An arginine sits just inside the N-terminus of our target, offering an antibody a positive charge at the end of a long, flexible side chain. The protein is a RelE/ParE family toxin from a type II toxin-antitoxin system in Pseudomonadota, and our binder is an antibody Fv. Everything we will see, structures and binding outcomes alike, is a computer prediction rather than a measurement.

Here is the target: MPRVDLTHDADDDLEKIFDHLARFDAKNAAAKVREIHRELSVLAQSPMIGRPLSGDIRELLIGKRPHGYTARYRYTRGGIVLILSIRSQRQG

And here is the starting antibody: VH: EVKLVESGGGLVKPGGSLKLSCAASGFVLRIYGMSWVRQTADKRLEWVASIFGDGSIYYSGSVKGRFTISRDIARNILYLQMSSLRSEDTAMYYCARHHFVDGAIDHWGQGTLVTVSS VL: DVVVTQTPLSLPVSLGDQASISCRSSEVSVNYYGYIGLEWYLQKPGQSPKLLIYKASSRLPGVPDRFSGSGSGTDFTLKISRVEAEDLGVYYCFDANPSKGKFGGGTKLEIK

Here is the predicted structure of the unmutated complex.
Amino acid sequence: MPRVDLTHDADDDLEKIFDHLARFDAKNAAAKVREIHRELSVLAQSPMIGRPLSGDIRELLIGKRPHGYTARYRYTRGGIVLILSIRSQRQG
Amino acid sequence: EVKLVESGGGLVKPGGSLKLSCAASGFVLRIYGMSWVRQTADKRLEWVASIFGDGSIYYSGSVKGRFTISRDIARNILYLQMSSLRSEDTAMYYCARHHFVDGAIDHWGQGTLVTVSS
Amino acid sequence: DVVVTQTPLSLPVSLGDQASISCRSSEVSVNYYGYIGLEWYLQKPGQSPKLLIYKASSRLPGVPDRFSGSGSGTDFTLKISRVEAEDLGVYYCFDANPSKGKFGGGTKLEIK
């Protein structure tokens, strides 16, 4: 069963998401980060569920439109799903 | 590359205080659960304290009320403030990172030695 | 309080032997993230502990497939199918309950 890891860029993306949301409501920001965590954990069970983009990169839609996020990730045969970025769906 | 570097250990008298630091690099500390784990001279490992990404904090019963885990998000540093130290607190203190998804400790620092002795 | 009992305390082997280490936790625990919090670590001399197995049976990527974890409920086992010199050291199980986390007492895997 593959393991889901974050790149430093994906860590930064999550911190930016938290900081942006926390400017309005800190409790909701923490809850949203936990939601993103839950959605990413699906990739440990179903690493191929994301839409193929280019090469070995896939895209997972997280949360409800239009306030959701998009995770881009790579799955390798070494048993790692590597989250490359997490972006707001409004931001593109 | 993920790195954890502990510092602040040393010799302290019983009843004293000491503050440990863990400098984290290669990841954003705030995102991950972090723990302190200590190892005594007889090689036993003991979980000490944890702080998770949502700010939840947990202490082992042996240190609750005496130790405080905290972090400096801007500097990417984890802390352990130790007070009312006892001889049984003598150990190598490791900083540890929990995996973002499954929570297993997949990165450990090299440790910093705390010796509590008269 | 969680009590974690690990046996044996010392496990002398010859290279190529199969090795088996038992971990019994006094209660079933889930970790902070809701998974079975039974983990296995190896500490080689002069090093920090390293994760081998998480969620009782999931091998960390890069850990050789001669390592396997099994068990459920309160009883768990780590097996090494063919011990190599690099496997020597002290093995620990860990019940990763968020407020009651407890390591087993350790098993020293050593030659002879």

Numbering runs sequentially along each chain. Our arginine is target Arg3, and at the start it is surrounded by heavy-chain His99, Asp102 and Asp106 and light-chain Tyr54, Leu60 and Pro61. CDR-H3 continues along the neighbouring target strand, with heavy-chain Phe100 against target Leu6, Leu14 and His37. CDR-H1 covers a helical face bearing Asp11, Glu15, Phe18 and Asp19, while CDR-H2 reaches Arg34. We compare each candidate with the baseline, the best design so far.

We begin with heavy-chain D54N, in CDR-H2, and predicted binding is weaker. Asp54 forms a salt bridge with target Arg34, whereas asparagine, similar in size but neutral, only grazes it. Heavy-chain Phe100 also shifts toward target Val4, Asp5 and Leu40, giving up Leu14 and its backbone hydrogen bond to His37. The missing charge is the simplest explanation, and we keep the aspartate.

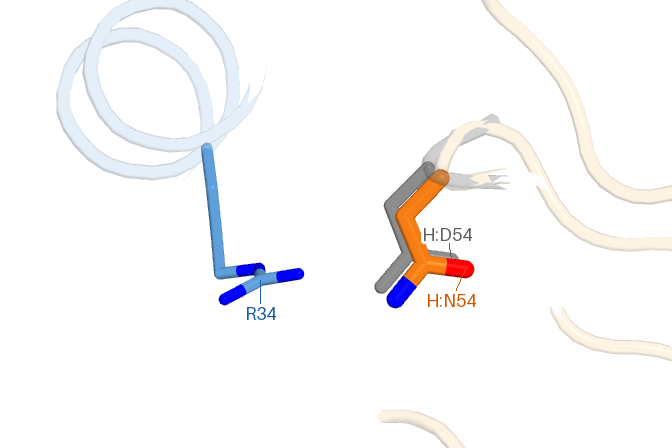
Heavy-chain D54N beside target Arg34, with the old side chain in gray, the new one in orange and target residues in blue. Here and below, any dashes link polar atoms that lie close in one sampled model; the text follows the consensus of the predictions, so the two can differ.

Next, heavy-chain G53A comes with light-chain Y35P, and predicted affinity rises. Position 53, in CDR-H2, has no lasting target contact as either residue, and in CDR-L1 the proline drops the tyrosine's faint touch on target Ser41. Heavy-chain Phe100 picks up target Leu40, while it and Val101 lose their backbone hydrogen bonds to His37. These contacts hardly explain the gain. Both mutations restrict the backbone and may steady their loops, but we cannot credit either alone. Both enter the baseline.

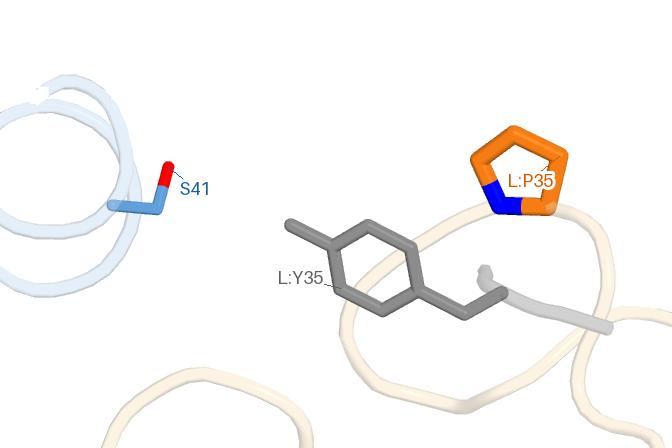
Light-chain Y35P near target Ser41.

Heavy-chain V101Y with D102K, both in CDR-H3, is predicted to destabilize the complex severely. In the baseline, Val101 rests against target Ser41 and Asp102 pairs with Arg3. The candidate has no reliable bound structure, so we can only reason from those earlier contacts: lysine would face a like charge, and tyrosine may be too large for the valine's place.

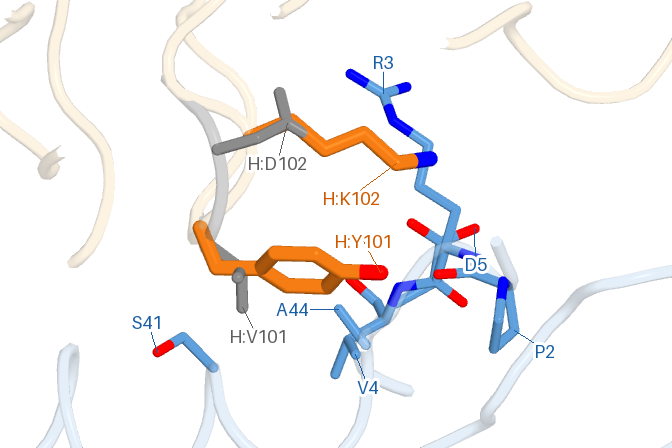
Heavy-chain V101Y and D102K, overlaid on the earlier design's pose, with target Arg3, Val4, Asp5 and Ser41.

Combining heavy-chain D102Y with light-chain L60W gives what is expected to be a far weaker binder. Both original residues meet target Arg3, the aspartate through a salt bridge and the CDR-L2 leucine through packing. Again the placement of the antibody is uncertain. Removing a charge partner while crowding the arginine with large rings is a plausible cause, though we cannot separate the mutations.

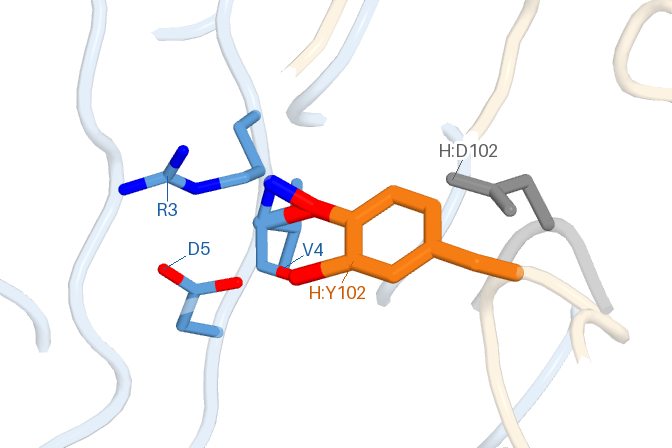
Heavy-chain D102Y beside target Arg3, Val4 and Asp5.

The candidate with heavy-chain Y32H and light-chain L60K scores far below the baseline. In CDR-H1, histidine keeps the tyrosine's hydrogen bond to target Asp11 but loses its packing there. Lysine scarcely reaches target Arg3, which the leucine lies against, and brings positive charge near it. Either change could be costly, and a new hydrogen bond from light-chain Tyr32 to target Arg34 does not make up for them.

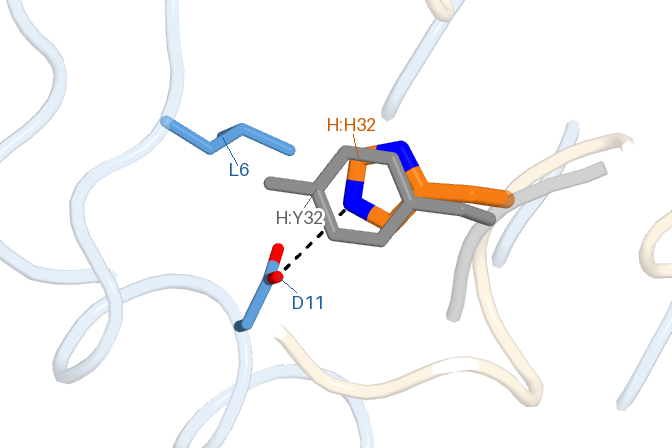
Heavy-chain Y32H with target Leu6 and Asp11.

With heavy-chain V101T alone, predicted binding is essentially unchanged. Threonine has the same branched shape as valine and sits against target Ser41 just as valine does, which suggests that this spot accepts a hydroxyl as readily as a methyl. Heavy-chain Arg30 also gains a salt bridge to target Glu15, with no evident net benefit. Valine stays.

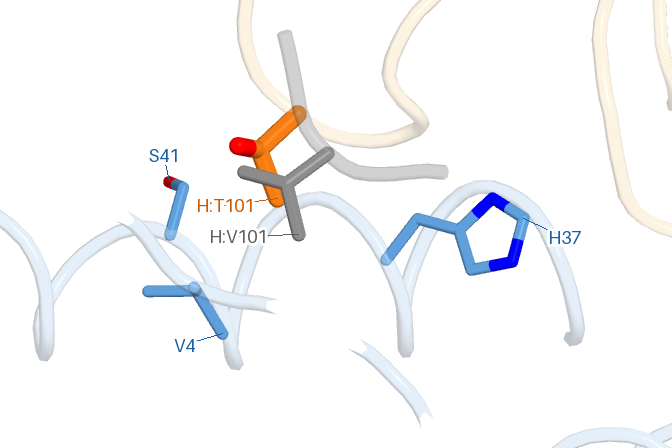
Heavy-chain V101T among target Val4, His37 and Ser41.

Now we pair heavy-chain Y32S with light-chain S58T, and predicted affinity falls. Serine retains a hydroxyl but appears too short to reach target Asp11, so both the hydrogen bond and the packing go. In CDR-L2, threonine loses only a marginal contact with target Met1. Elsewhere, heavy-chain Ile31 gains target Val33 and light-chain Tyr32 engages Arg34. The lost heavy-chain tyrosine is the likelier cause, although it is not tested alone.

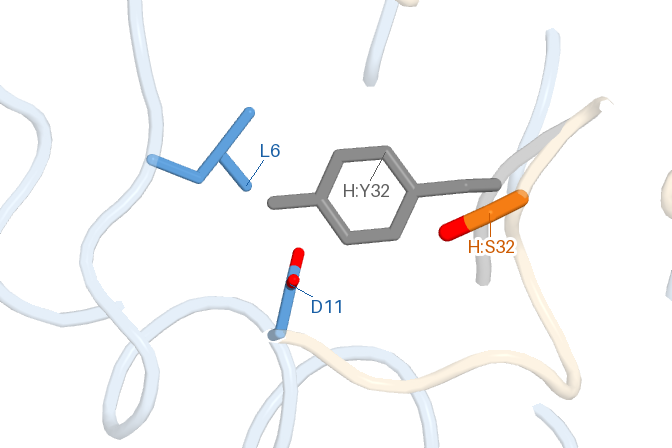
Heavy-chain Y32S near target Leu6 and Asp11.

Predicted binding is much weaker with heavy-chain F27E, in CDR-H1. The phenylalanine only brushes target His8 and Asp11, and the glutamate holds no contact. Yet heavy-chain Val28 next door loses its packing and backbone hydrogen bond to target Asp11, and heavy-chain Asp54 loses its salt bridge to Arg34. We can infer that a negative charge so near an acidic helix may push the loop out of position.

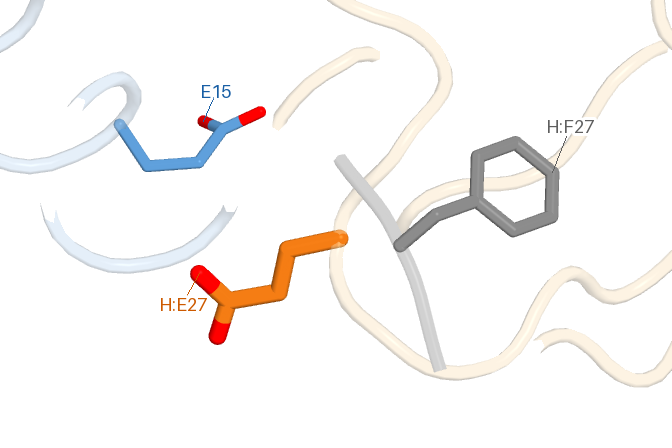
Heavy-chain F27E with target Glu15, the old binder overlaid on the new pose.

Heavy-chain F100W together with light-chain Y54M is expected to make a weaker binder. Tryptophan keeps the phenylalanine's contacts with target Leu6, His37 and Leu40, and adds Leu14 and a backbone hydrogen bond to His37. Heavy-chain Arg30 also pairs with target Glu15. But methionine, at a framework position, largely lets go of target Arg3, and heavy-chain Asp106 loses its salt bridge to that arginine. The losses around Arg3 may outweigh the gains, which leaves the merit of tryptophan itself open.

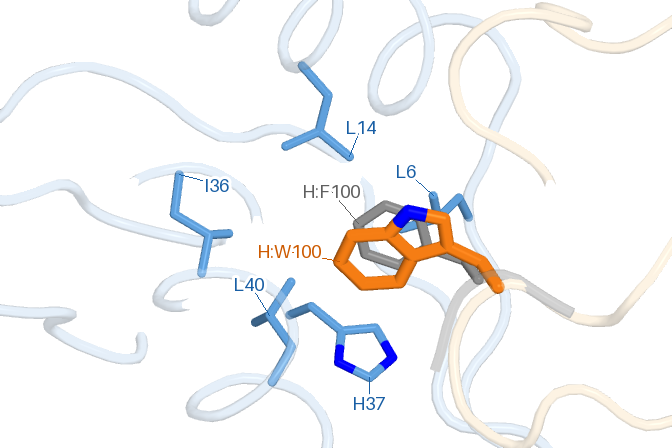
Heavy-chain F100W among target Leu6, Leu14, Ile36, His37 and Leu40.

We try heavy-chain R30H in CDR-H1, and predicted affinity falls sharply. Arginine lies against target Phe18 and forms a salt bridge with Asp19. Histidine, shorter and mostly neutral, keeps only the Phe18 contact. Heavy-chain Val28 also loses its backbone hydrogen bond to target Asp11, while Ile31 picks up target Val33 and His37. This acidic face seems to suit a long, positively charged side chain.

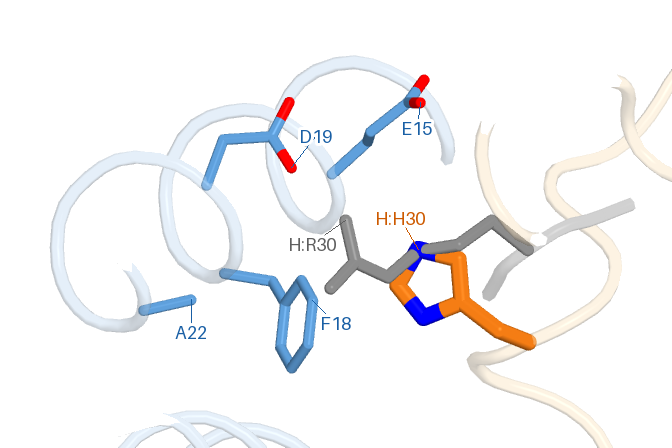
Heavy-chain R30H facing target Glu15, Phe18, Asp19 and Ala22.

Taken together, heavy-chain D54V and F100A are predicted to destabilize the complex greatly. Valine trades the salt bridge with target Arg34 for nonpolar contact with Ala30 and Val33. Alanine is too small to fill the phenylalanine's place among target Leu6, His37 and Leu40. We already have reason to value the aspartate, and emptying a hydrophobic patch probably adds to the cost, even with heavy-chain Arg30 gaining a salt bridge to target Glu15.

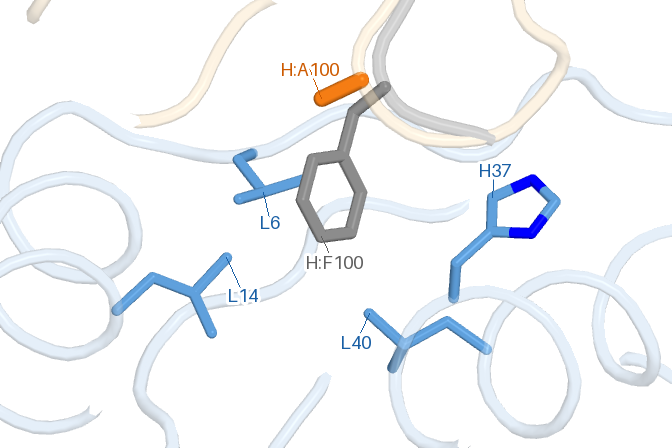
Heavy-chain F100A with target Leu6, Leu14, His37 and Leu40.

Turning to CDR-L1, we make light-chain Y32W, and predicted binding is stronger. The tyrosine has no consistent target contact, but the larger indole reaches target His37. Light-chain Tyr33 now leans on that histidine too, and heavy-chain Phe100 recovers its backbone hydrogen bond to it. Enclosing His37 more fully is a reasonable explanation, and the tryptophan joins the baseline.

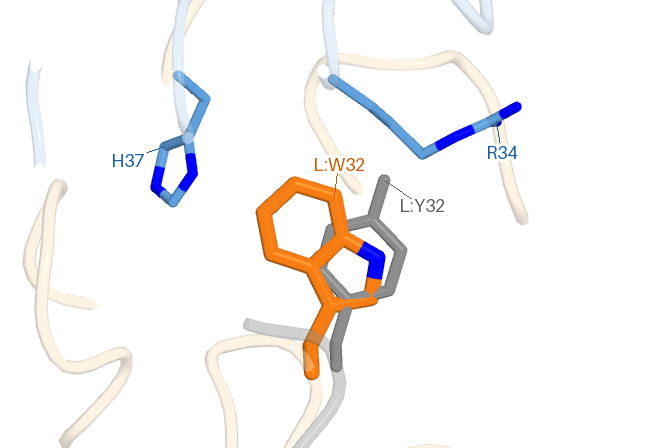
Light-chain Y32W beside target Arg34 and His37.

Heavy-chain D106W with light-chain Y54W scores well below this baseline, by a large margin. The CDR-H3 aspartate forms a salt bridge with target Arg3, and the tyrosine lies against the same residue. No dependable bound arrangement emerges with the tryptophans. As before, we have removed a negative charge and added bulk around Arg3, and either could be responsible.

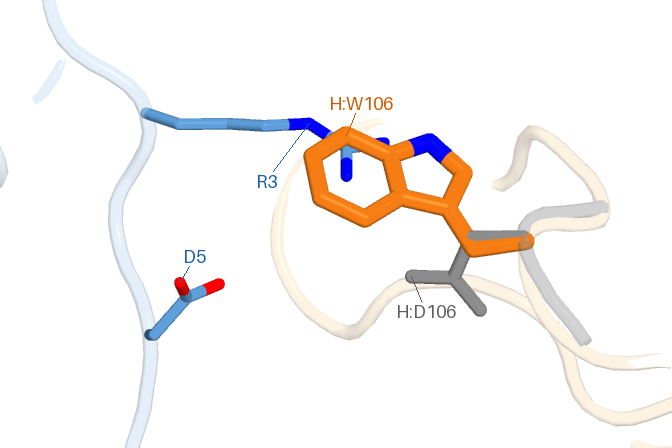
Heavy-chain D106W, overlaid on the earlier design's pose, with target Arg3 and Asp5.

Back in CDR-H1, heavy-chain V28P with I31V is predicted to stabilize the complex. Proline still packs against target Asp11 and Glu15 but, lacking an amide hydrogen, does not keep the backbone hydrogen bond to Asp11. Valine holds the isoleucine's contacts with Leu14, Glu15 and Phe18 and releases Asp11. Light-chain Pro61 also leaves target Arg3. These losses do not explain the gain, which might come from a stiffer or better-fitting loop. We carry both mutations forward.

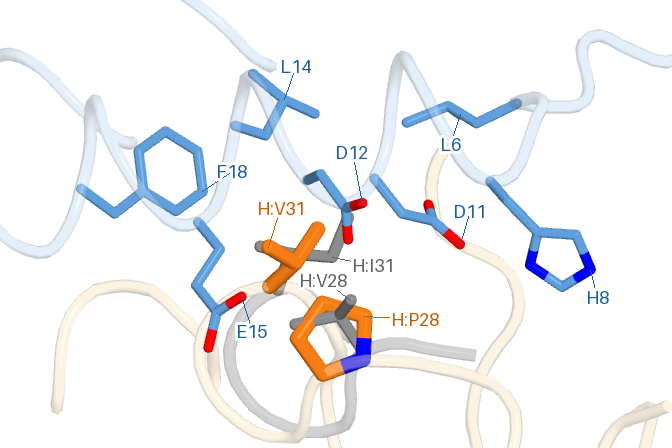
Heavy-chain V28P and I31V along target Asp11, Leu14, Glu15 and Phe18.

Heavy-chain F27S leaves predicted affinity about level. The phenylalanine's slight contact with target Asp11 disappears, and target Phe18 exchanges heavy-chain Val31 for Phe100 as a partner. So the ring looks dispensable here. That fits the idea that glutamate's charge causes the earlier drop, although the loop has changed since that comparison. We keep phenylalanine.

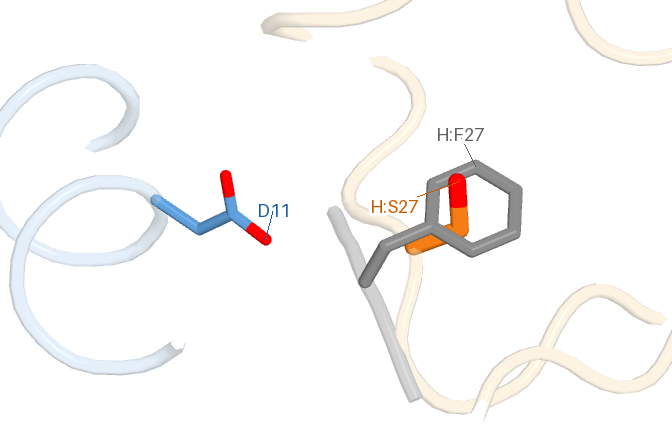
Heavy-chain F27S near target Asp11.

With heavy-chain V31K and light-chain Y54M, we get a candidate expected to bind far more weakly. In the baseline, valine fits against target Leu14, Glu15 and Phe18, and tyrosine against Arg3. The new complex cannot be placed with confidence. Despite the acids nearby, lysine may be a poor match for a partly hydrophobic seat, and methionine again removes the ring beside Arg3.

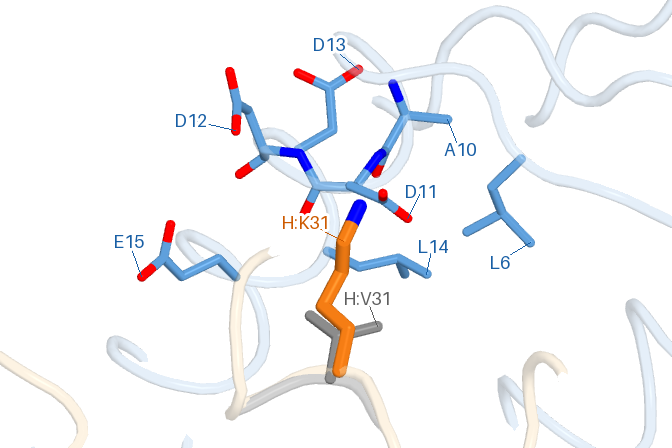
Heavy-chain V31K, overlaid on the earlier design's pose, with target Asp11, Leu14 and Glu15.

Light-chain L60Q scores about the same as the baseline. Leucine packs against target Arg3, while glutamine makes a hydrogen bond to it, apparently an even trade. This position therefore seems to accept a neutral side chain of moderate size, polar or not. Leucine remains.

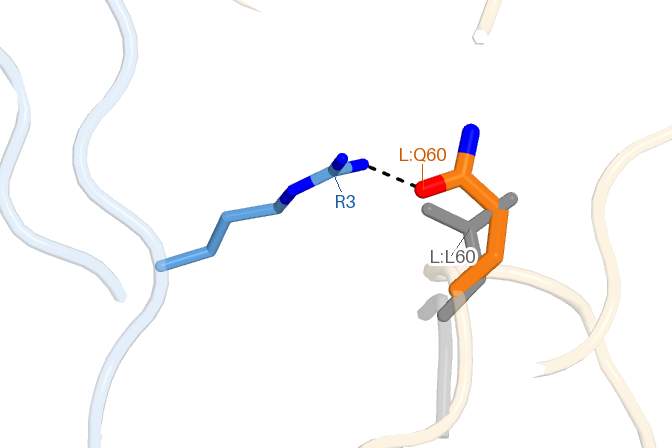
Light-chain L60Q beside target Arg3.

For heavy-chain R30N, predicted binding is far weaker. In this baseline the arginine lies against target Glu15 and Phe18 without a steady salt bridge, yet replacing it leaves no trustworthy bound structure. Asparagine, like histidine, lacks its reach and its full positive charge, so both packing and general attraction to the acidic helix may matter.

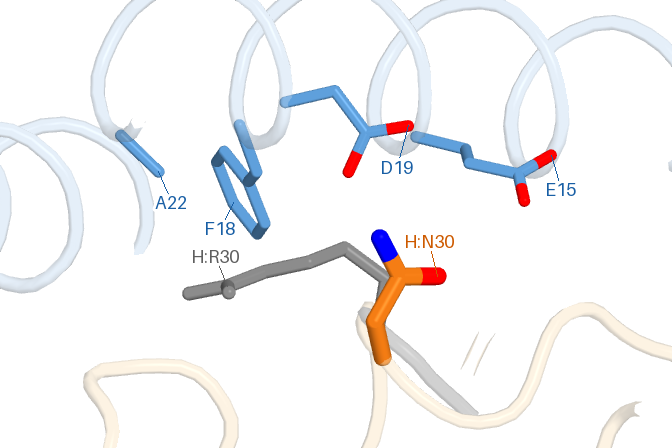
Heavy-chain R30N, overlaid on the earlier design's pose, with target Glu15, Phe18, Asp19 and Ala22.

Our best design, then, carries heavy-chain V28P, I31V and G53A and light-chain Y32W and Y35P. It is predicted to bind far more strongly than the starting antibody, with a confidently modelled interface. In that model heavy-chain Ala53 touches target Phe18, while light-chain Trp32 is no longer among the steady contacts, so our explanation for its benefit stays tentative.

Here is its sequence: VH: EVKLVESGGGLVKPGGSLKLSCAASGFPLRVYGMSWVRQTADKRLEWVASIFADGSIYYSGSVKGRFTISRDIARNILYLQMSSLRSEDTAMYYCARHHFVDGAIDHWGQGTLVTVSS VL: DVVVTQTPLSLPVSLGDQASISCRSSEVSVNWYGPIGLEWYLQKPGQSPKLLIYKASSRLPGVPDRFSGSGSGTDFTLKISRVEAEDLGVYYCFDANPSKGKFGGGTKLEIK

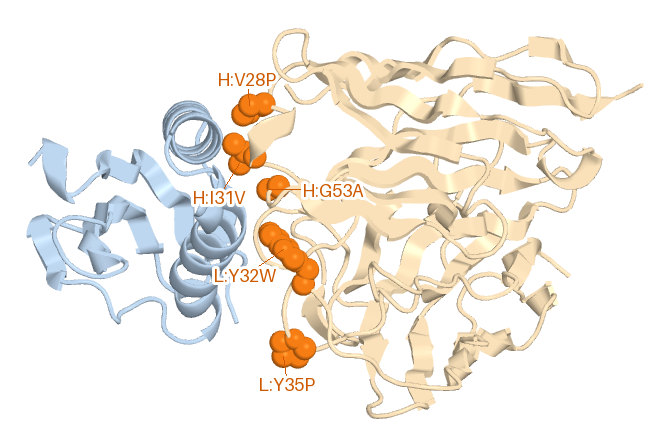
The whole final complex, with the target in pale blue, the binder in pale orange and side chains that differ from the start as orange spheres.

So what does this target want? At Arg3, the predictions favor negative charge from heavy-chain Asp102 and Asp106, a ring at light-chain Tyr54, and leucine or glutamine at light-chain position 60. They disfavor added positive charge or bulk there, although that evidence comes from paired mutations. Heavy-chain His99, never varied, hydrogen-bonds to target Val4 and Asp5. The patch of target Leu6, Leu14, His37 and Leu40 appears to suit an aromatic side chain at heavy-chain position 100, with a small branched residue at 101 and light-chain aromatics near His37. Target Arg34 is best met, among the residues tried, by aspartate at heavy-chain position 54.

Along the acidic helix, the predictions favor heavy-chain Arg30 over Glu15 and Phe18, a compact hydrophobic residue at 31, and Tyr32 reaching Asp11, with proline at 28 welcome alongside Val31. They argue against shortening that arginine or tyrosine, and against putting an acid at heavy-chain position 27. Overall, they favor keeping the charged and aromatic anchors in place and making modest changes to the loops around them.